The binder, a nanobody, covers a surface of sulfiredoxin formed mainly by β-strands, together with adjoining loops and a short stretch of helix. The site mixes aromatic and aliphatic side chains with polar and charged ones. All structures and outcomes described here come from computation, not from experiment.

Target sequence: MSSSHTNNACSSSQSQSIHSASIDEIHNIPMKDINRPLPSVLDENKVQSLIETIQTMESDRIPPIDVLWYEAPNSGNNYFFAMGGCHRWEAHKRLNSDTIRAKLVRTTLNDLKIYFGSSLPNLK

Starting binder: QLQLVESGGGLVQAGGSMRLSCAASGTILLYYMGWHRQAPGKQRELVAKIFTERTDYDDSVKGRFTISRDNTKNTVYLQMNSLKVEDTAVYYCAAEYLFDPDDTYWGQGTQVTVSS

Co-folded model of the target and the binder:
Amino acid sequence: MSSSHTNNACSSSQSQSIHSASIDEIHNIPMKDINRPLPSVLDENKVQSLIETIQTMESDRIPPIDVLWYEAPNSGNNYFFAMGGCHRWEAHKRLNSDTIRAKLVRTTLNDLKIYFGSSLPNLK
Amino acid sequence: QLQLVESGGGLVQAGGSMRLSCAASGTILLYYMGWHRQAPGKQRELVAKIFTERTDYDDSVKGRFTISRDNTKNTVYLQMNSLKVEDTAVYYCAAEYLFDPDDTYWGQGTQVTVSS
Repeated sequence: MSSSHTNNACSSSQSQSIHSASIDEIHNIPMKDINRPLPSVLDENKVQSLIETIQTMESDRIPPIDVLWYEAPNSGNNYFFAMGGCHRWEAHKRLNSDTIRAKLVRTTLNDLKIYFGSSLPNLK
Repeated sequence: QLQLVESGGGLVQAGGSMRLSCAASGTILLYYMGWHRQAPGKQRELVAKIFTERTDYDDSVKGRFTISRDNTKNTVYLQMNSLKVEDTAVYYCAAEYLFDPDDTYWGQGTQVTVSS
């Protein structure tokens, strides 16, 4: 049995926002450019409810997911990561959406290592 | 869909300074913003580019021109110092979306004329 009932970023209202580094504007980010290194635990009823909301053109009522934005200092490459918003992500994935509404939060490589540990891919 | 409006062009004597502004109709956060110029009979050329805090300049303007941005006003600037007659051109603001390089938007252009 999974010991985690705390898929809090994915299965319940987010109780913690990433703080003053966040960018308040909502951006439509291509899903193909967002990395999700951590596995998800999904409540099928929540996914289906979100799919219905998106299909009824009420998509702007769905809160944006938090997306971490890392710009590598040497290469200038931009990397985007999400670890929460699993139900919103899965709903969009099943609908073959090109983009997802996101709130961007600047991050650092050290913070990414804390968040994702060994799941973090090598970044140039 | 992103609209760009340049201002600040005009006539200036060689050795003088001028500041161009480019106001965008929406967020420029995920755009490579740039200034290009086109002199009579020449092709349009990149002058300066900025993304976040990273800047790049054509060699002909390094040390004389500075590109900057103000994210709260969605505005990009080109400070032009030590102007030369060869800087005379129509200057265009451009925006290229990070996730779609074919999504380039251009301003209308502003004339800069440097008299000797």

Residues are numbered sequentially along each chain, not by an antibody scheme. Each round alters the template, the best design so far, and a variant replaces it only by ranking higher.

## Round 1: Tyr97 to Trp

Binder Tyr97, in CDR3, hydrogen-bonds to the backbone of target Asn28. With Trp in its place, the binder appears to match the template in predicted binding. Trp only grazes Asn28. Elsewhere, binder Arg54 gains a salt bridge to target Glu71, while binder Arg69 nears the like-charged target Arg106, so gains and losses may cancel.

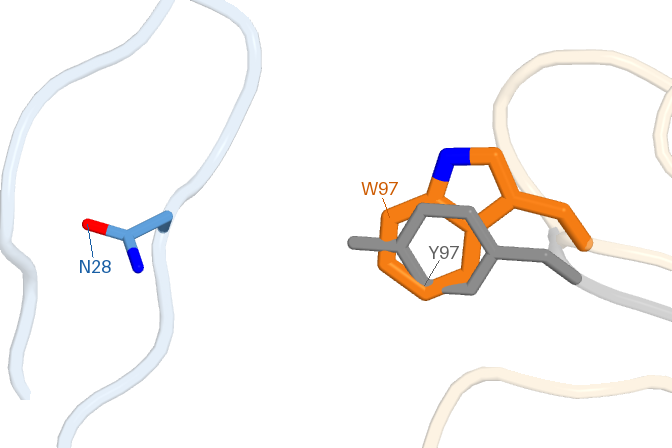
Tyr97 to Trp beside target Asn28, with the old side chain gray, the new one orange and the target blue. Only one of the repeated predictions is pictured each time, with dashes for its possible hydrogen bonds; some don't hold up in repeat predictions, and the text doesn't count them.

## Round 2: Thr52 to His

Binder Thr52, in CDR2, rests against target Trp69 and Glu71 and hydrogen-bonds to the latter. The model suggests that His here greatly diminishes binding. No reliable pose emerges, perhaps because the ring is too bulky for this spot.

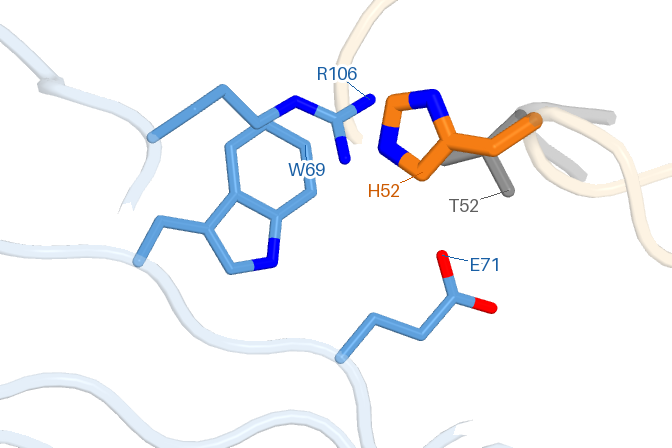
Thr52 to His, with target Trp69, Glu71 and Arg106.

## Round 3: Tyr32 to Asp, Asp56 to Ser, Tyr97 to Trp

In the binder, Tyr32 (CDR1) brushes target Asn78, Asp56 (CDR2) has no stable contact, and Tyr97 bonds to target Asn28. Carrying all three changes, the binder is expected to attach far less firmly. It cannot be placed with confidence. Trp97 was tolerated alone, which points to the other changes or to the combination.

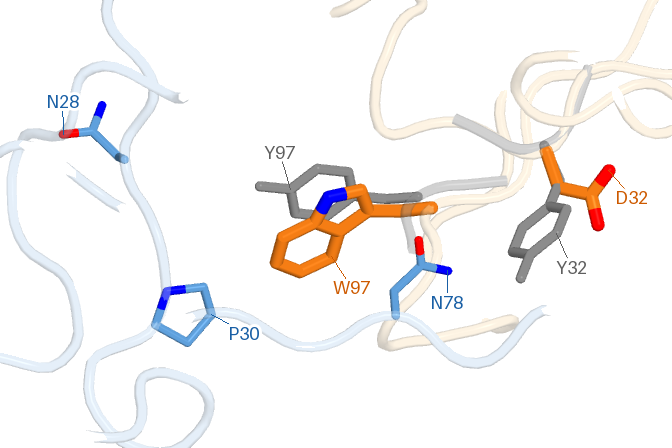
Tyr97 to Trp and Tyr32 to Asp, overlaid on the earlier pose, with target Asn28, Pro30 and Asn78.

## Round 4: Tyr32 to Asn

Binder Tyr32, which lightly touches target Asn78, now changes alone. According to the structural model, Asn increases binding, and this variant becomes the template. Asn32 makes no lasting contact with the target, so the contacts do not explain the gain.

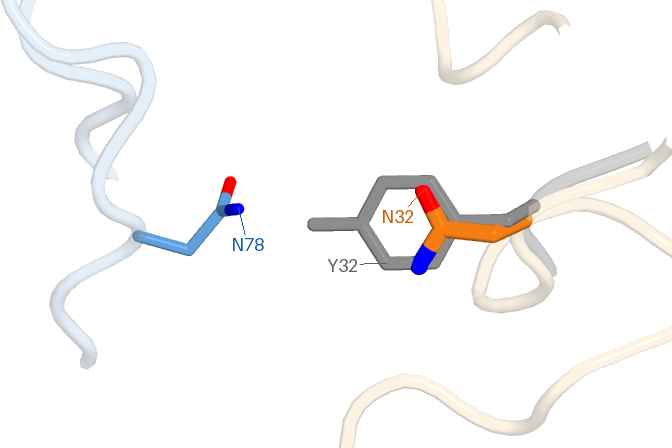
Tyr32 to Asn, with target Asn78.

## Round 5: Tyr97 to Thr

In this template, binder Tyr97 only skims target Asn28. With Thr, the predicted verdict is much worse binding. The model finds no dependable pose. Since Trp was tolerated, a large aromatic side chain may be needed to support the shape of CDR3.

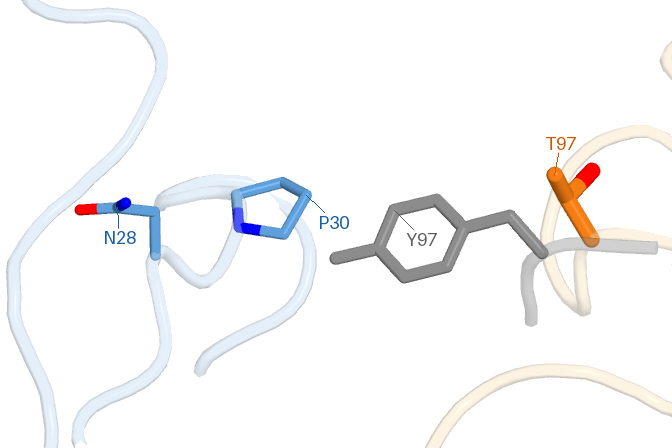
Tyr97 to Thr, overlaid on the earlier pose, with target Asn28 and Pro30.

## Round 6: Thr52 to Ser

Binder Thr52 both packs against target Trp69 and Glu71 and bonds to Glu71. The change to Ser is a predicted loss for binding. Ser hydrogen-bonds to target Glu71 and Arg106 but loses the packing, suggesting that the extra bond cannot make up for the missing methyl group.

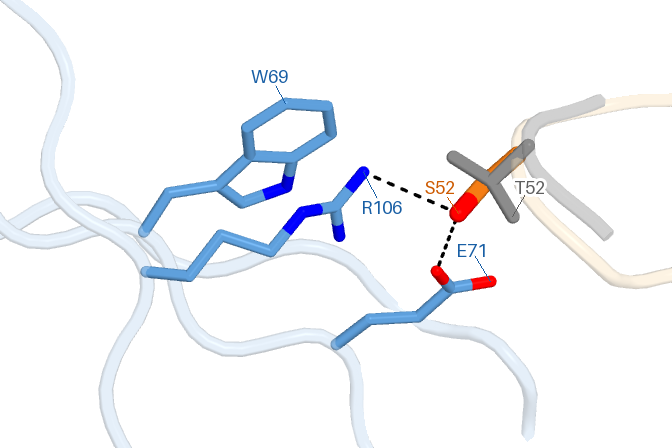
Thr52 to Ser, with target Trp69, Glu71 and Arg106.

## Round 7: Leu98 to Val

Binder Leu98, in CDR3, lies against target Asn78 and Phe80. With Val in place, the modelled binder falls far short of the template. Its position is uncertain, but the shorter, β-branched side chain may fail to reach those residues.

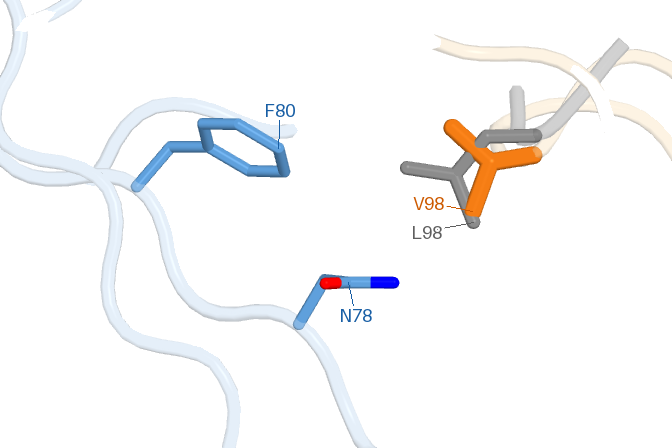
Leu98 to Val, with target Asn78 and Phe80.

## Round 8: Leu30 to Arg, Thr52 to Arg, Arg54 to His

Binder Leu30 (CDR1) contacts target His27, Trp69 and Leu104, and binder Thr52 meets target Trp69 and Glu71. Binder Arg54 (CDR2) touches target Gly76 and hydrogen-bonds to the backbone of target Pro73. From what the model says, these changes together likely weaken binding severely. No convincing pose remains. Placing a charge on a largely nonpolar patch is a plausible cause, though no change is isolated.

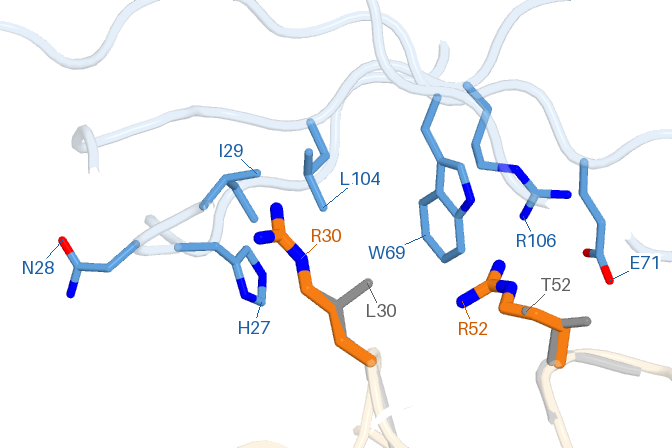
Leu30 to Arg and Thr52 to Arg, overlaid on the earlier pose, with target residues including His27, Trp69, Glu71 and Leu104.

## Round 9: Asn32 to Lys, Thr52 to Asn, Tyr97 to Trp

Binder Asn32 has no stable contact, Thr52 engages target Trp69 and Glu71, and Tyr97 grazes target Asn28. Carrying these changes, the binder is predicted to attach more firmly, and all three enter the template. Asn52 keeps the packing and the Glu71 bond while adding a hydrogen bond to target Arg106. Binder Lys32 finds no steady partner, and Trp97 brushes target Asn28 and Pro30. An amide can both donate and accept hydrogen bonds, which may suit this acidic and basic pair, but the credit cannot be assigned to one change.

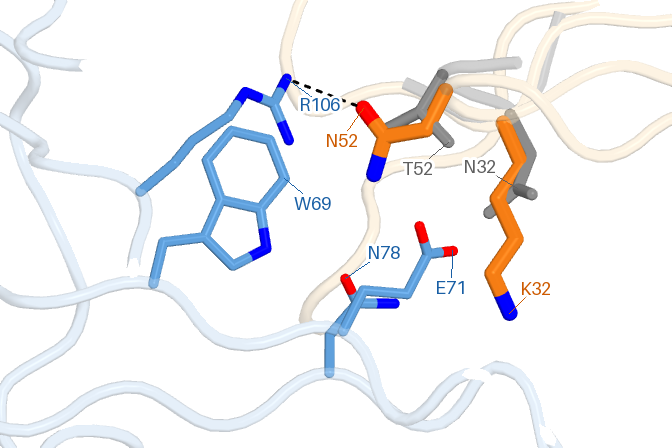
Thr52 to Asn and Asn32 to Lys, with target Trp69, Glu71, Asn78 and Arg106.

## Round 10: Leu29 to Gly

Binder Leu29, in CDR1, sits against target Ile23, His27 and Trp69. In the structural model, Gly decreases binding. The binder adopts a different pose, with the Gly29 backbone hydrogen-bonding to target Asn78. The leucine probably helps anchor the original arrangement.

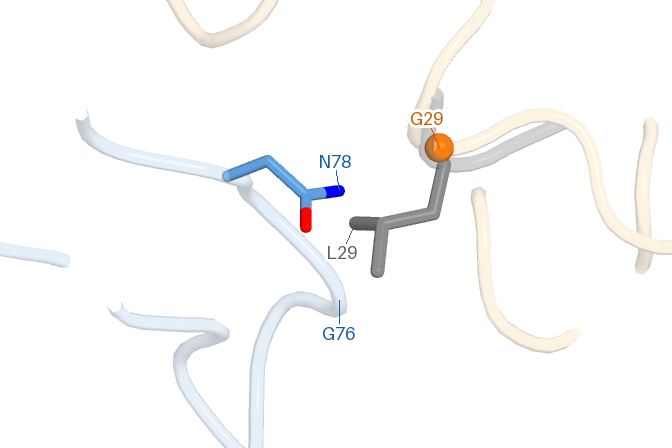
Leu29 to Gly, with the old binder overlaid on the new pose beside target Gly76 and Asn78.

## Round 11: Asp102 to Ser

Binder Asp102, in CDR3, makes no persistent contact with the target. The change to Ser is a computed gain for binding and joins the template. Ser102 makes none either, so any effect, perhaps through charge or loop shape, appears indirect.

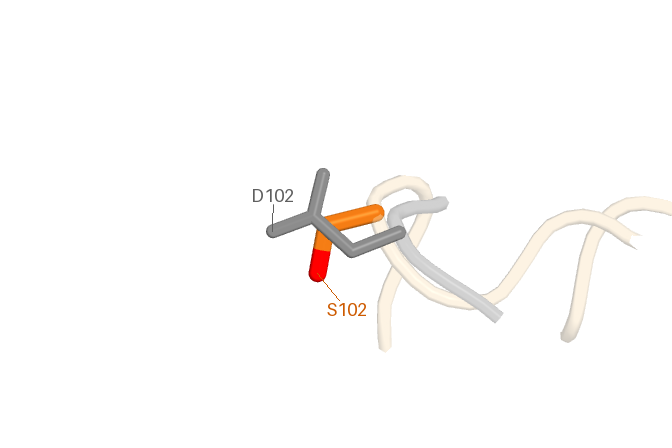
Asp102 to Ser, with no target residue near enough to be drawn.

## Round 12: Leu30 to Val

Binder Leu30 now nestles among target His27, Trp69, Phe80 and Leu104. With Val in place, predicted binding drops far below that of the template. No pose is trustworthy. Val is also hydrophobic, so the length and shape of leucine seem to matter.

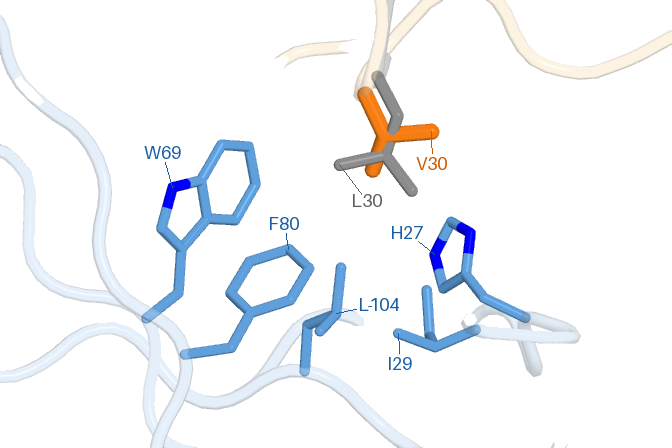
Leu30 to Val, with target His27, Ile29, Trp69, Phe80 and Leu104.

## Round 13: Leu98 to Tyr

Binder Leu98 still contacts target Asn78 and Phe80. The model indicates that Tyr likely diminishes binding sharply. It yields no reliable complex. With both the smaller Val and the larger Tyr disfavored, this position seems to require a close fit.

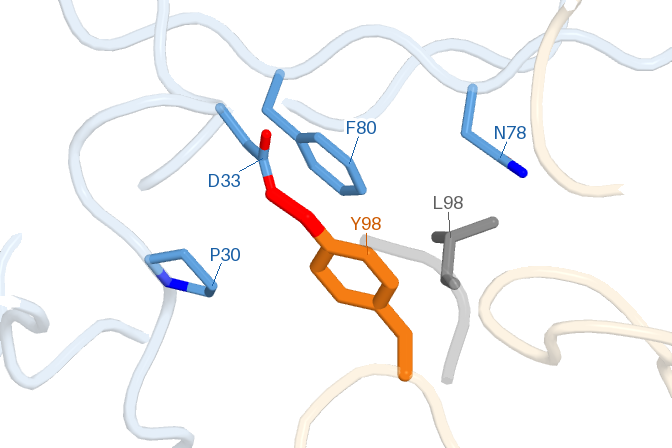
Leu98 to Tyr, with target Pro30, Asp33, Asn78 and Phe80.

## Round 14: Tyr31 to Arg, Lys32 to Tyr, Asn52 to Thr

Binder Tyr31 and Lys32, in CDR1, lack stable contacts, while Asn52 touches target Trp69 and bonds to target Glu71 and Arg106. With these changes, the binder is expected to hold far less firmly. Arg31 finds no steady partner, Tyr32 grazes target Asn78, and Thr52 lacks the Arg106 bond. Binder Arg54 also loses its packing against target Glu71. The individual contributions cannot be separated.

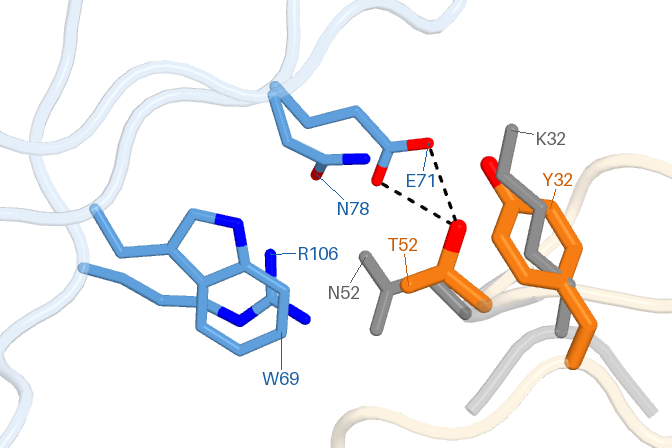
Asn52 to Thr and Lys32 to Tyr, with target Trp69, Glu71, Asn78 and Arg106.

## Round 15: Asn52 to Ile

Binder Asn52 bridges target Glu71 and Arg106 beside target Trp69. According to the model, Ile greatly decreases binding. It retains only the Trp69 contact, and binder Arg54 no longer rests on Glu71. The likely cost is that a nonpolar side chain cannot hydrogen-bond to either charged residue.

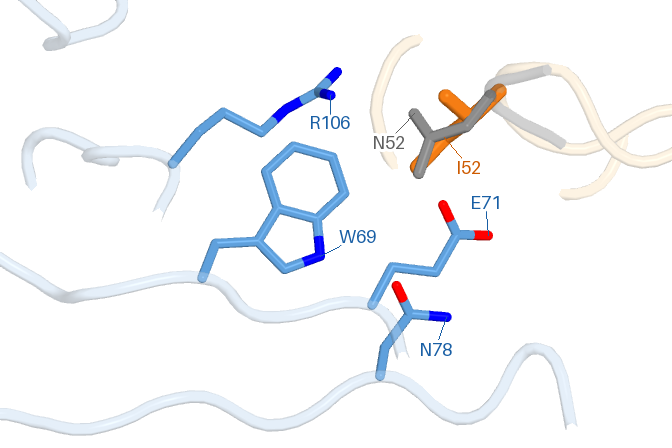
Asn52 to Ile, with target Trp69, Glu71, Asn78 and Arg106.

## Round 16: Leu29 to Met

Binder Leu29 covers target Ile23, His27 and Trp69. For Met, the computed verdict is worse binding. Met touches the same residues, although binder Arg54 loses its packing with target Glu71. The flexible, unbranched chain may fit less snugly.

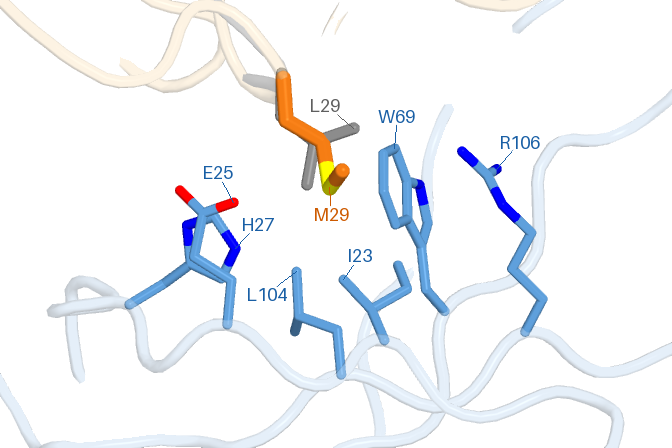
Leu29 to Met, with target residues including Ile23, His27 and Trp69.

## Round 17: Tyr31 to Met, Asn52 to Thr, Asp56 to Thr

Of these binder residues, only Asn52 steadily contacts the target, at Trp69, Glu71 and Arg106. The combination is a large predicted loss for binding. Thr52 gives up the Arg106 bond, while Met31 and Thr56 form no lasting contacts. Round 14 also removed Tyr31, so a role in supporting CDR1 is possible but unproven.

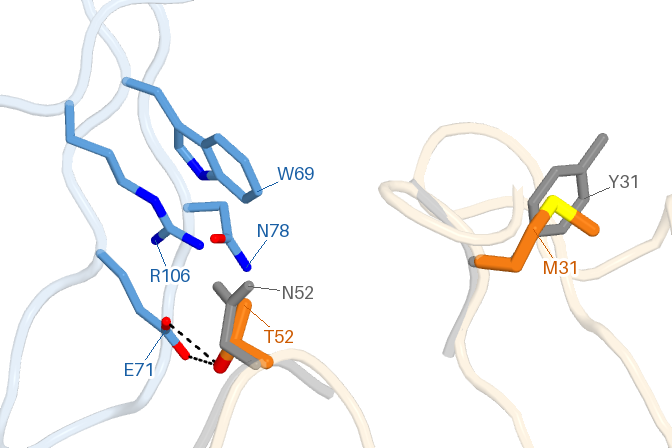
Asn52 to Thr and Tyr31 to Met, with target Trp69, Glu71, Asn78 and Arg106.

## Round 18: Asn52 to Thr, Asp103 to Leu, Thr104 to Arg

Binder Asn52 bonds to target Glu71 and Arg106, whereas Asp103 and Thr104, in CDR3, have no stable contacts. With these changes in place, the binder is predicted to roughly match the template, which is retained. Thr52 again lacks the Arg106 bond, the new CDR3 residues remain unengaged, and binder Glu53 approaches the like-charged Glu71. Either that bond is worth little or the CDR3 changes compensate.

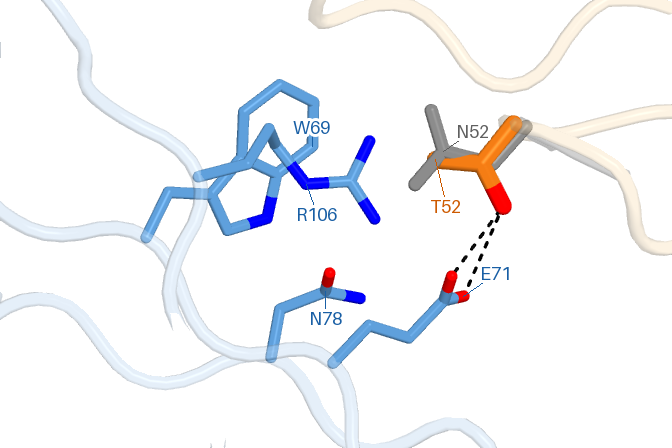
Asn52 to Thr, with target Trp69, Glu71, Asn78 and Arg106.

## Round 19: Phe99 to Ser

Binder Phe99, in CDR3, presses against target Ile29, Pro30, Asp33 and Phe80. From the model, Ser likely diminishes binding greatly. The binder has no well-defined placement, probably because a small polar group cannot replace the ring's broad packing surface.

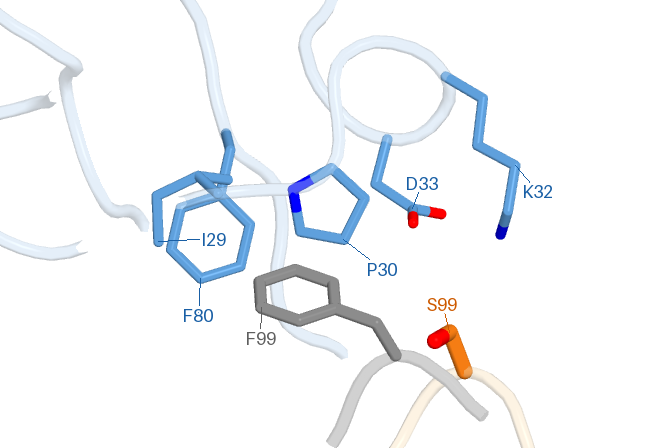
Phe99 to Ser, overlaid on the earlier pose, with target Ile29, Pro30, Lys32, Asp33 and Phe80.

## The best design and what the predictions favor

The best design is the template from round 11, with predicted binding far better than that of the start. It carries Tyr32 to Lys, Thr52 to Asn, Tyr97 to Trp and Asp102 to Ser, and its interface is modelled with confidence.

Final binder: QLQLVESGGGLVQAGGSMRLSCAASGTILLYKMGWHRQAPGKQRELVAKIFNERTDYDDSVKGRFTISRDNTKNTVYLQMNSLKVEDTAVYYCAAEWLFDPSDTYWGQGTQVTVSS

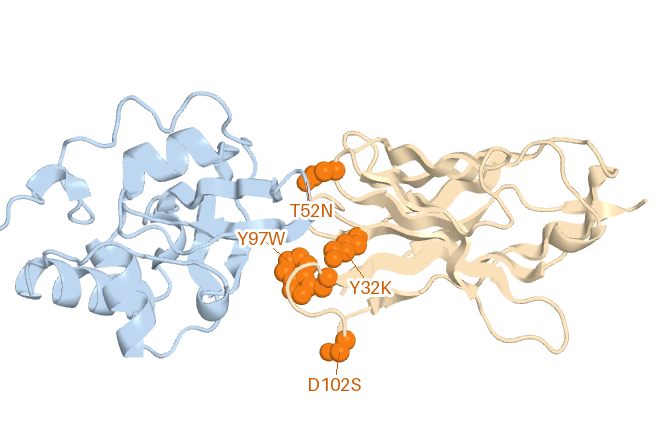
The final complex, with the target pale blue, the binder pale orange and side chains that differ from the start as orange spheres.

The predictions favor closely fitted hydrophobic side chains around target Trp69 and Phe80: leucine at binder positions 29, 30 and 98, and phenylalanine at 99. Binder Phe51 also lies against target Trp69 and Asn78, but is never varied.

At binder position 52, they favor a compact polar residue that both packs and hydrogen-bonds to target Glu71. Thr and Asn do this, and Asn also reaches target Arg106. Nearby, binder Arg54 bonds to the backbone of target Pro73, though its value is not tested alone. Among binder positions with little direct contact, the predictions prefer an aromatic ring at 97, Asn over Tyr at 32 (with Lys accepted in combination), and Ser over Asp at 102.

They argue against shrinking or reshaping the interface leucines, removing the ring at 97 or 99, and placing His, Ile or Ser at 52. Even a change as conservative as Leu to Val can carry a large predicted cost on this surface.